Editing an antibody Fv against YfcL

The surface that this antibody covers on the YfcL protein of Asticcacaulis taihuensis is built from helices and loops, with many acidic side chains set around a hydrophobic patch.

Target sequence: MIDLDVDAGANAIVQLLEHYKTGQLERGVAAQQLMTFLGEAAQGMDLTADEDKRIEVYVMTLLRWIETDDLNPDEAASDLCDMRELAEANDPEFLDLLDTDAE

Starting design: VH: EVQLVESGGGLVQPGGSLRLSCAASGFTIKRLYIHWVRQAPGKGLEWVASIYTYDGSTYYADSVKGRFTISADTSKNTAYLQMNSLRAEDTAVYYCARSVESYLSNGRKRLSYWGQGTLVTVSS VL: DIQMTQSPSSLSASVGDRVTITCRASQSIGNNLAWYQQKPGKAPKLLIYSASKLRSGVPSRFSGSRSGTDFTLTISSLQPEDFATYYCQQIDIYTGIFTFGQGTKVEIK

Predicted structure:
């Protein structure tokens, strides 16, 4: 199991997503680790309960796109690292980017 | 508070040069796009140039290609627009703006934050 | 290059009116369209992205919609602070080229 809470660089996220994609990591475990990754980054933003739920929706959409090959692990890691930086800076664009475009 | 502050505008003669600065505060410019958008007096918005600060990729409108150079210095948290061979039609307020790349949003780009603008006047 | 044709160029309206502004793209751009508000002497502000998604902090009286290559910004009940010029914008993600509509000025009647 990849632990993202110690050093959650892009490489660690790629490894998690590759394990997920190959079936070595269950969806629920992958989702929880990514939700923890973003949730810890966003602690200073004082998100509402609805906003926290949007993080879950974002993570589940990301994992679905990994399954369908619409997003590769390197691209997903880039997005997640950018989201962490926005959240740590208390940048409200974090909330706007949680709205994925499923088109 | 996320802010972008442009500076370096002024009066310059045709054929002259000018360097604009876009100083960012409240965020780091290392993994995002900085854009320059201009607005001639009484006219609409015209995109000028973009840079992706992570890899240095640059993009230019045809009207400025070969004359303008966009750059960024992440250590100073500042982007620049070097404008050479200036023409009267380059007279405008120049805004800098930020967008964040997202693969999950299908690479959609929107200009989420804008500076206040700096006026460039190209006149004899 | 993708052209954005915005209409009307200007309109006059009263507080409380429903206002509709349209942009037409010269070719398919999917939902890749944003709307901006600009007041005199100020920078533009982002209102709507991805054709219909409201930026955080923007009042819910603003909405956006798409039908094919036609995009609409609607203000359901115009307020005094809504008198401004509105611009649509797209970006071709493959070329990095941005295009703005020519703007719609909303004036007090």
């Amino acid at each position: 199991m990849i632990d993202l809470d110690v050093d959650a660089g892009a490489n660690a996220i790629v490894q998690l997503l590759e394990h997920y994609k190959t079936g070595q990591l269950e969806r629920g475990v992958a989702a929880q680790q990514l939700m923890t990754f973003l949730g810890e980054a966003a602690q200073g933003m004082d998100l509402t309960a609805d906003e926290d739920k949007r993080i879950e929706v974002y993570v589940m959409t990301l994992l679905r796109w990994i399954e369908t090959d619409d997003l590769n692990p390197d691209e997903a890691a880039s997005d997640l690292c950018d989201m962490r930086e926005l959240a740590e800076a208390n940048d409200p664009e974090f909330l706007d980017l949680l709205d994925t475009d499923a088109e | 508070e996320v802010q972008l502050v442009e500076s370096g505008g002024g009066l310059v003669q045709p054929g002259g040069s000018l360097r604009l600065s876009c100083a960012a505060s409240g965020f780091t410019i290392k993994r995002l796009y900085i854009h320059w958008v201009r607005q001639a007096p009484g006219k609409g918005l015209e995109w000028v140039a973009s840079i992706y600060t992570y890899d240095g990729s640059t993009y230019y409108a045809d009207s400025v290609k070969g004359r303008f150079t966009i750059s960024a210095d992440t250590s100073k948290n500042t982007a620049y627009l070097q404008m050479n061979s200036l023409r009267a039609e380059d007279t405008a307020v120049y805004y800098c703006a930020r967008s964040v790349e997202s693969y999950l949003s299908n690479g959609r780009k929107r200009l989420s934050y804008w500076g206040q603008g700096t006026l460039v006047t190209v006149s004899s | 290059d993708i052209q954005m044709t915005q209409s009307p160029s200007s309109l006059s309206a009263s507080v409380g009116d429903r206002v509709t502004i349209t942009c037409r793209a010269s070719q398919s751009i999917g939902n890749n369209l944003a709307w901006y508000q600009q007041k005199p002497g100020k920078a533009p502000k982002l209102l709507i992205y991805s054709a219909s998604k409201l930026r955080s902090g923007v009042p819910s009286r603003f909405s956006g919609s798409r039908s094919g290559t036609d995009f609409t910004l609607t203000i359901s009940s115009l307020q005094p602070e809504d008198f401004a010029t509105y611009y649509c914008q797209q970006i071709d993600i493959y070329t990095g080229i941005f295009t703005f509509g020519q703007g719609t000025k909303v004036e007090i009647k």

Binder residues are marked heavy or light, unmarked residues belong to the target, and numbering is sequential along each chain. Every structure and outcome here is computed, and none is measured.

At the start, heavy CDR-H3 lies across the site, with heavy L104 against Y58, L62, W65 and T100, while the light chain meets the stretch from D96 to E103. Each step edits the current lead, initially the starting design, and is compared with it.

1. What happens with heavy Y103L in CDR-H3 and light Y49D in the framework? Prediction: the variant ranks lower. Heavy L103 keeps the backbone hydrogen bond to D79 but packs against L71 and E75 instead of E75 and D79. Light D49 loses the tyrosine's contacts with D96 and D99, and a carboxylate is probably unwelcome beside these acids.

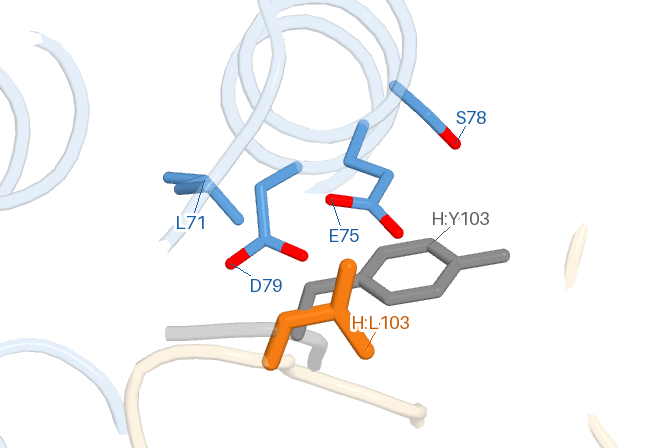
Heavy Y103L near L71, E75 and D79, with the old side chain gray, the new one orange and target residues blue. In every panel, a dashed line is a polar contact in that particular model; a bond that most other predictions lack is treated as absent in the text.

2. How do heavy Y103W and light Y49L fare at the same positions? Prediction: they underperform in silico. Heavy W103 reproduces the tyrosine's contacts, whereas light L49 only grazes D96 and makes no hydrogen bonds. The lost aromatic ring on the light chain is the likelier cause, though neither edit is tested alone.

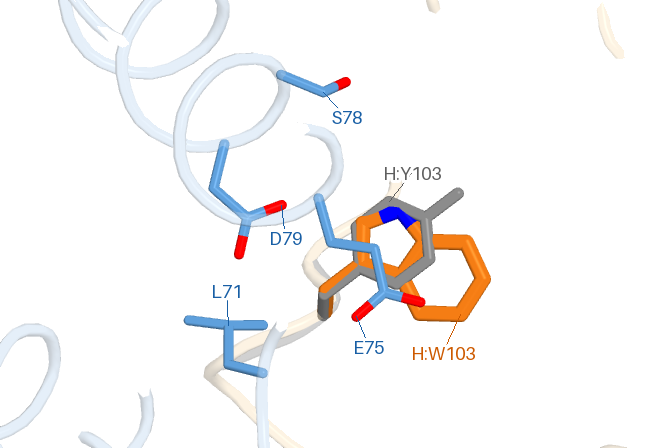
Heavy Y103W beside L71, E75, S78 and D79.

3. What follows from heavy R98Y and heavy S105P, both in CDR-H3? Prediction: the modelled interface deteriorates sharply, and the binder cannot be placed reliably. Heavy R98 forms salt bridges with D91 and E93, which tyrosine cannot replace. Heavy S105 has only marginal contacts, but proline could distort the loop, so either edit may be responsible.

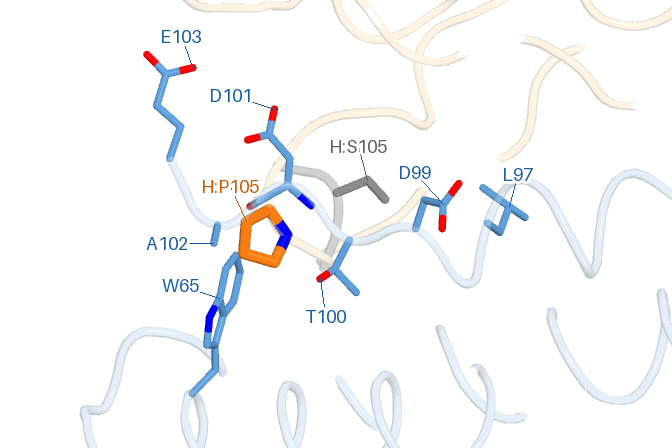
Heavy S105P, overlaid on the current lead's pose, near L97, D99, T100 and D101.

4. What about heavy S105N with light Y49W? Prediction: the pair outperforms the starting design in silico and becomes the current lead. Heavy N105 remains at the fringe of L97, D99 and T100. Light W49 gives up the tyrosine's hydrogen bonds but keeps a ring against D96. Elsewhere, heavy R110 gains a salt bridge to E93 and heavy V100 reaches L86, so the benefit may be indirect.

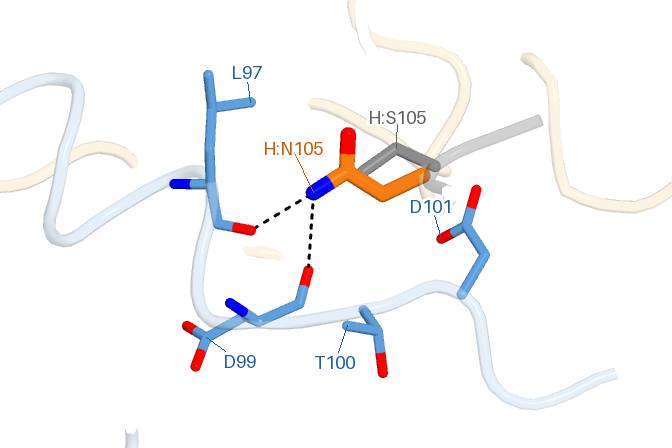
Heavy S105N next to L97, D99, T100 and D101.

5. Where do heavy R31S in CDR-H1 and heavy Y113N in CDR-H3 leave the design? Prediction: it is inferior by the score. Heavy R31 has a hydrogen bond to S78 and a salt bridge to D82, and heavy Y113 a hydrogen bond to D91. Both replacements seem too short to reach, and heavy R98 also loses its bridge to E93.

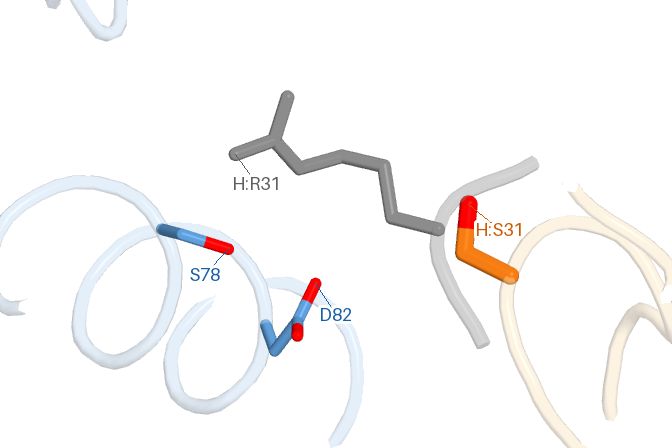
Heavy R31S facing S78 and D82.

6. What is the effect of heavy S102I, heavy N105S, light W49Y and light I91F? Prediction: the rank is about the same, and the current lead stays. In CDR-H3, heavy I102 packs against D79, M83 and L97, where serine hardly made contact. Light F91, in CDR-L3, has no lasting contact. The other two edits undo step 4, which may cancel a gain from the new packing.

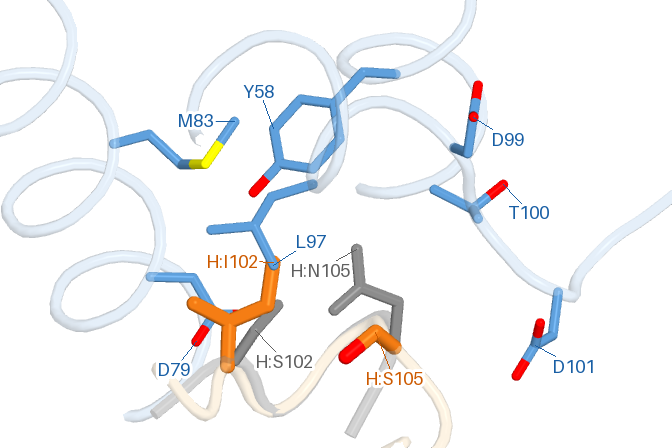
Heavy S102I and heavy N105S among D79, M83, L97 and D101.

7. How does the design respond to heavy R110T and heavy S112N in CDR-H3? Prediction: it ranks far lower, with no dependable binding pose. In the current lead, heavy R110 pairs with E93 and D96, and heavy S112 hydrogen-bonds to E93. Disturbing two partners of E93 at once may be too much, but their shares cannot be separated.

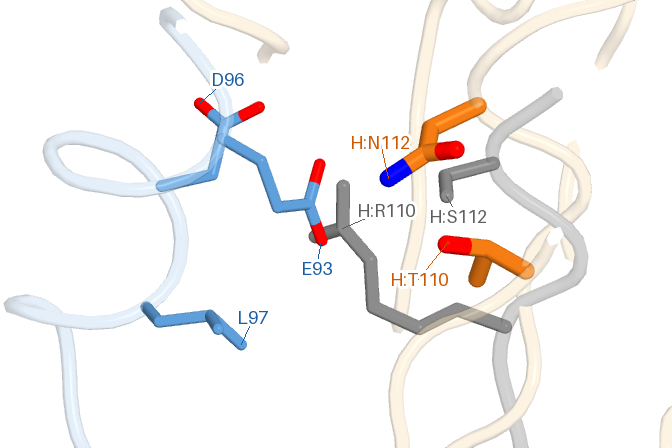
Heavy R110T and heavy S112N by E93, D96 and L97.

8. What do heavy Y103T and light R55K, in CDR-L2, bring? Prediction: the edits are expected to reduce affinity. Heavy T103 adds a hydrogen bond to D79 and touches L71, but loses the ring's packing on E75 and D79, and heavy L104 loses its backbone bond to D79. Light 55 only brushes D96 either way, which points to the threonine as the likelier cause.

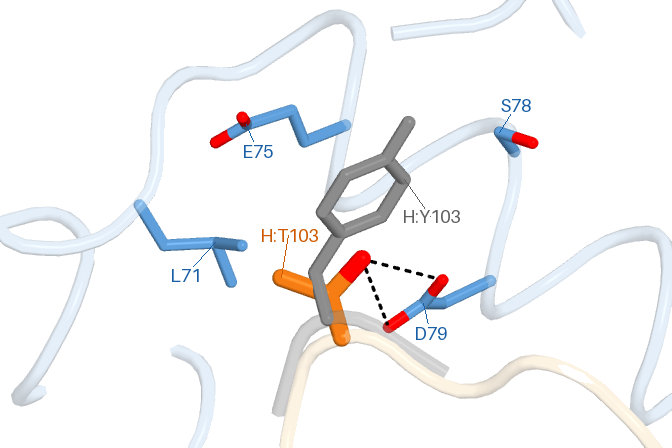
Heavy Y103T with L71, E75, S78 and D79.

9. What happens when heavy S102I is paired with light I91M? Prediction: the variant is superior by the score and becomes the current lead. Heavy I102 lays a branched hydrocarbon against D79 and L97, which serine scarcely reaches, while light M91 makes no stable contact. Better packing is the plausible explanation, consistent with step 6, although the methionine could act indirectly.

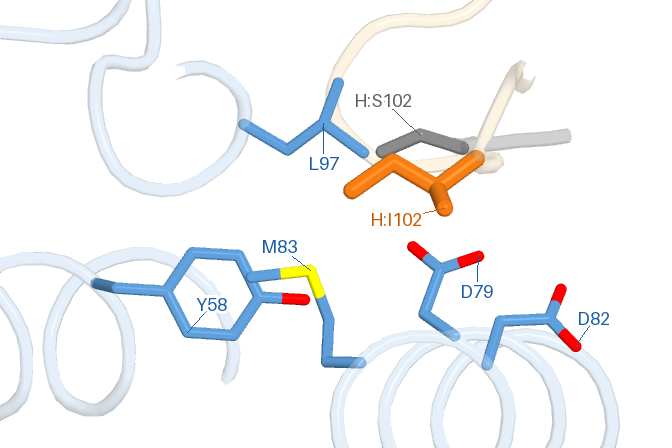
Heavy S102I amid Y58, D79, M83 and L97.

10. How do heavy R110K and light Y94D, in CDR-L3, compare? Prediction: the score is essentially unchanged, and neither edit is kept. Heavy K110 preserves the arginine's packing and salt bridge with E93, suggesting that either cation serves. Light 94 has no persistent contact before or after.

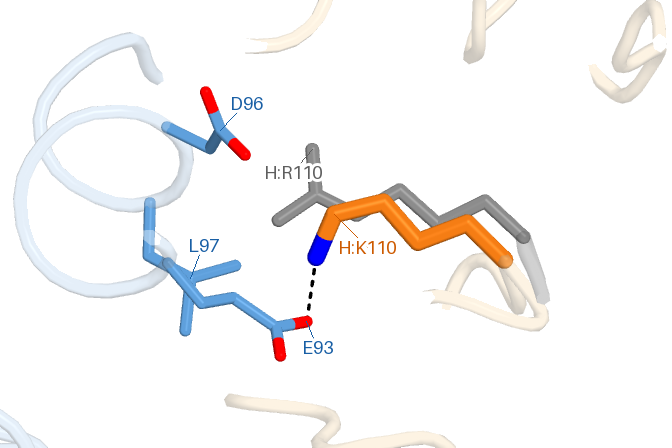
Heavy R110K alongside E93, D96 and L97.

11. What comes of heavy L104H and light R55I? Prediction: the variant underperforms by a wide margin in silico. Heavy H104 gains hydrogen bonds to D79 and the L97 backbone, but loses the leucine's packing against T61 and L62. Light I55 now packs against D96. A polar ring probably suits this largely hydrophobic pocket poorly, despite the extra bonds.

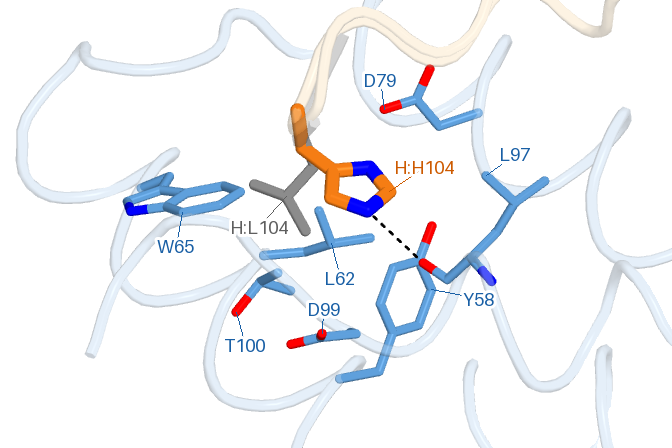
Heavy L104H surrounded by Y58, L62, W65, D79 and L97.

12. What about heavy K30S in CDR-H1 with heavy K109S in CDR-H3? Prediction: the modelled interface improves, and this becomes the current lead. Neither lysine holds a steady contact. Heavy S30 makes a hydrogen bond to E85, heavy S109 stays free, and heavy V100 gains packing on D82 and L86 while losing E93. Even on this acidic target, positive charge without a partner appears dispensable.

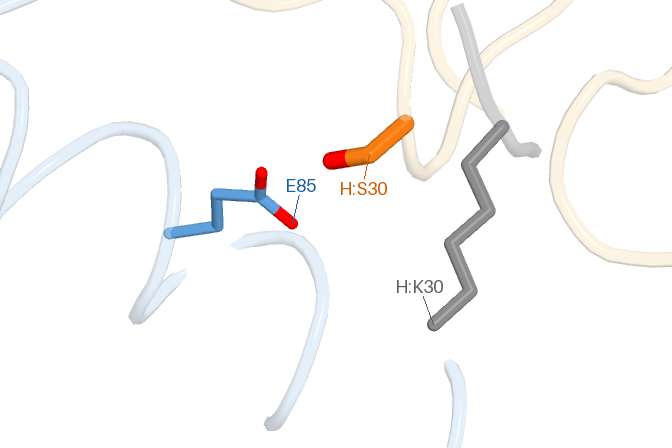
Heavy K30S opposite E85.

13. How do heavy R31N and heavy S112T fare? Prediction: they are expected to reduce affinity greatly. Heavy R31 bonds to the S78 backbone, pairs with D82 and packs against E85, whereas asparagine just skims D82. Heavy T112 keeps the hydrogen bond to E93 and adds packing. As in step 5, the loss of arginine's reach and charge is the main suspect.

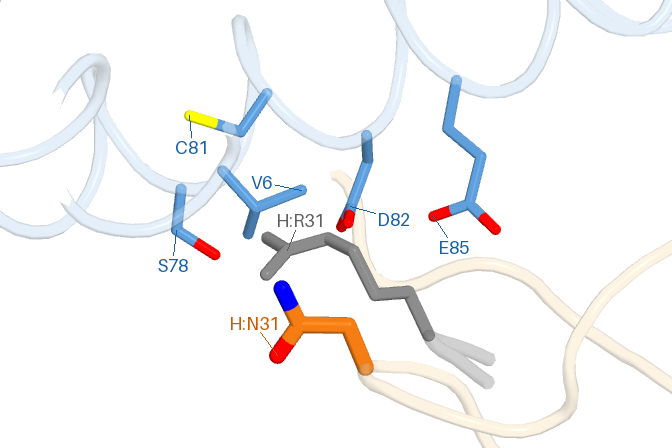
Heavy R31N near S78, C81, D82 and E85.

14. What results from heavy S30H, heavy Y103H, heavy R110Y and light N31K? Prediction: the variant ranks level with the current lead, which stays. Heavy H30 loses the bond to E85, and heavy Y110 loses the bridges to E93 and D96. Meanwhile, heavy H103 retains ring packing and adds a hydrogen bond to D79, and light K31 in CDR-L1 pairs with E103. Gains may offset losses, and a cation at heavy 110 is evidently not indispensable.

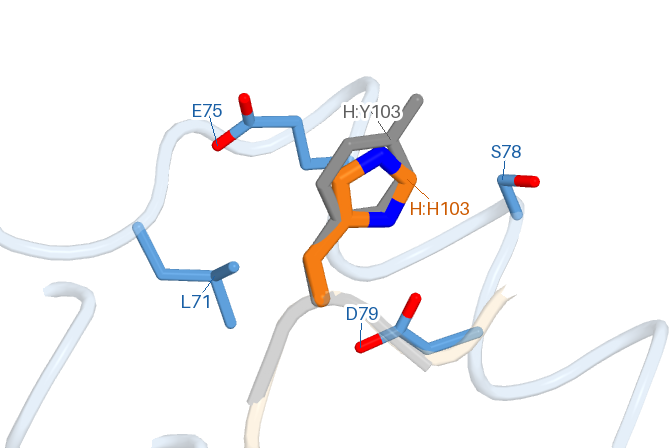
Heavy Y103H beside L71, E75, S78 and D79.

15. Where do heavy Y103F, heavy G107K, heavy S112T and light S50G lead? Prediction: the design is inferior by the score. Heavy F103 keeps the tyrosine's contacts, and heavy T112 still bonds to E93. Heavy K107 finds no partner where glycine brushed L97, and light G50 in CDR-L2 loses a hydrogen bond to D101. That loss or a less flexible CDR-H3 could be responsible, though threonine at heavy 112 also recurs from step 13.

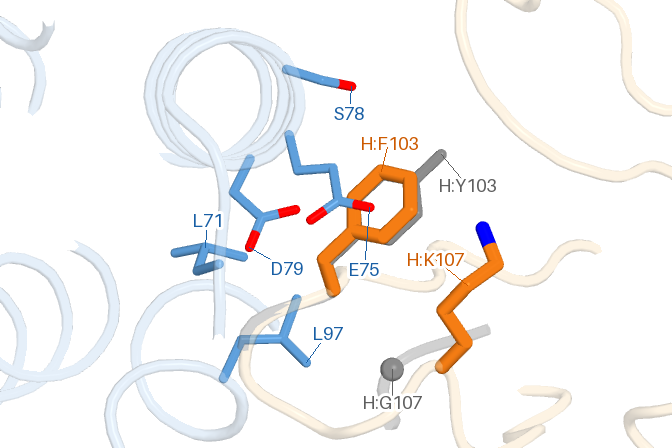
Heavy Y103F and heavy G107K with E75, D79 and L97.

16. What do heavy R98S and heavy Y113L do? Prediction: the variant ranks much lower, and its position on the target is uncertain. Heavy Y113 is by now only loosely in touch with D91, P92 and E93, while heavy R98 still bridges D91 and E93. Together with step 3, this suggests that the arginine anchors the binder.

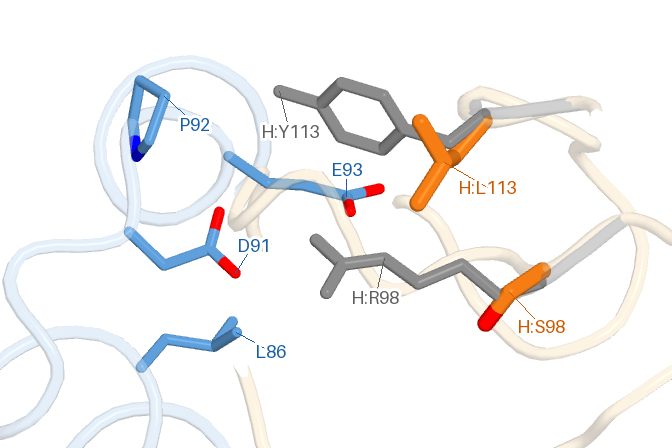
Heavy R98S and heavy Y113L, overlaid on the current lead's pose, near D91, P92 and E93.

17. How does the design take heavy T53P, heavy E101G, heavy R110K and light I93L? Prediction: it ranks higher and becomes the current lead. Heavy K110 keeps the bridges to E93 and D96, and heavy V100 regains E93. Heavy 53 in CDR-H2 and light 93 in CDR-L3 make no steady contact before or after. Heavy E101G removes an acid near D79 and D82, which may relieve repulsion, but the contacts do not settle the cause.

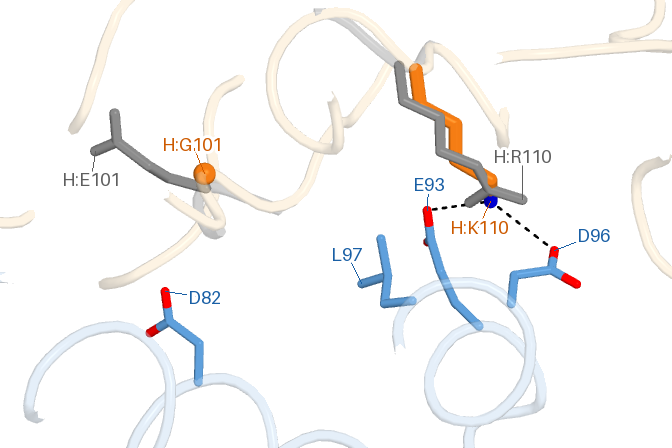
Heavy R110K and heavy E101G near D82, E93, D96 and L97.

The design from step 17 is the best overall, ranking far above the start with a confidently predicted interface. It carries heavy K30S, T53P, E101G, S102I, S105N, K109S and R110K, and light Y49W, I91M and I93L.

Final design: VH: EVQLVESGGGLVQPGGSLRLSCAASGFTISRLYIHWVRQAPGKGLEWVASIYPYDGSTYYADSVKGRFTISADTSKNTAYLQMNSLRAEDTAVYYCARSVGIYLNNGRSKLSYWGQGTLVTVSS VL: DIQMTQSPSSLSASVGDRVTITCRASQSIGNNLAWYQQKPGKAPKLLIWSASKLRSGVPSRFSGSRSGTDFTLTISSLQPEDFATYYCQQMDLYTGIFTFGQGTKVEIK

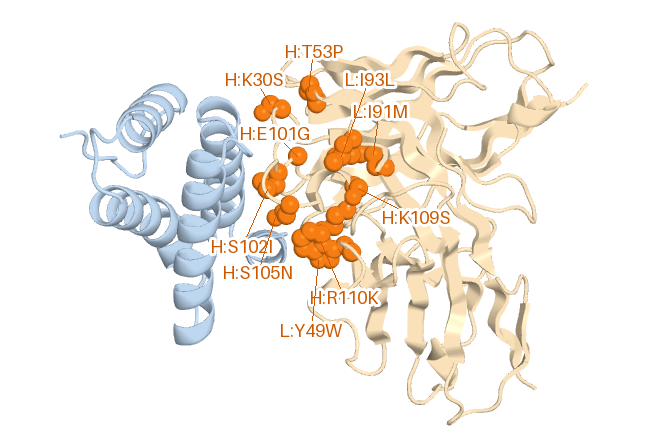
The final complex, with the target pale blue, the binder pale orange and side chains that differ from the start as orange spheres.

For this target, the predictions favor a hydrophobic CDR-H3 core flanked by well-placed cations. Leucine at heavy 104 fills the pocket of Y58, T61, L62, W65 and T100, while heavy V100 and heavy I102 cover M83, L86 and L97. A ring at heavy 103, tyrosine or perhaps histidine, lies against E75 and D79. Arginine is favored at heavy 98 for D91 and E93, and at heavy 31 for D82. Heavy 110 accepts lysine or arginine, and serine at heavy 112 supplies a hydrogen bond to E93. On the light chain, an aromatic residue at light 49 rests against D96, with light S50, light K53 and light S56 bonding to the stretch from D96 to D101.

The predictions argue against replacing either anchoring arginine, putting a polar residue at heavy 104, removing the ring at heavy 103 or light 49, and placing acids beside the target's own. Because the edits come in groups, each of these preferences remains an inference.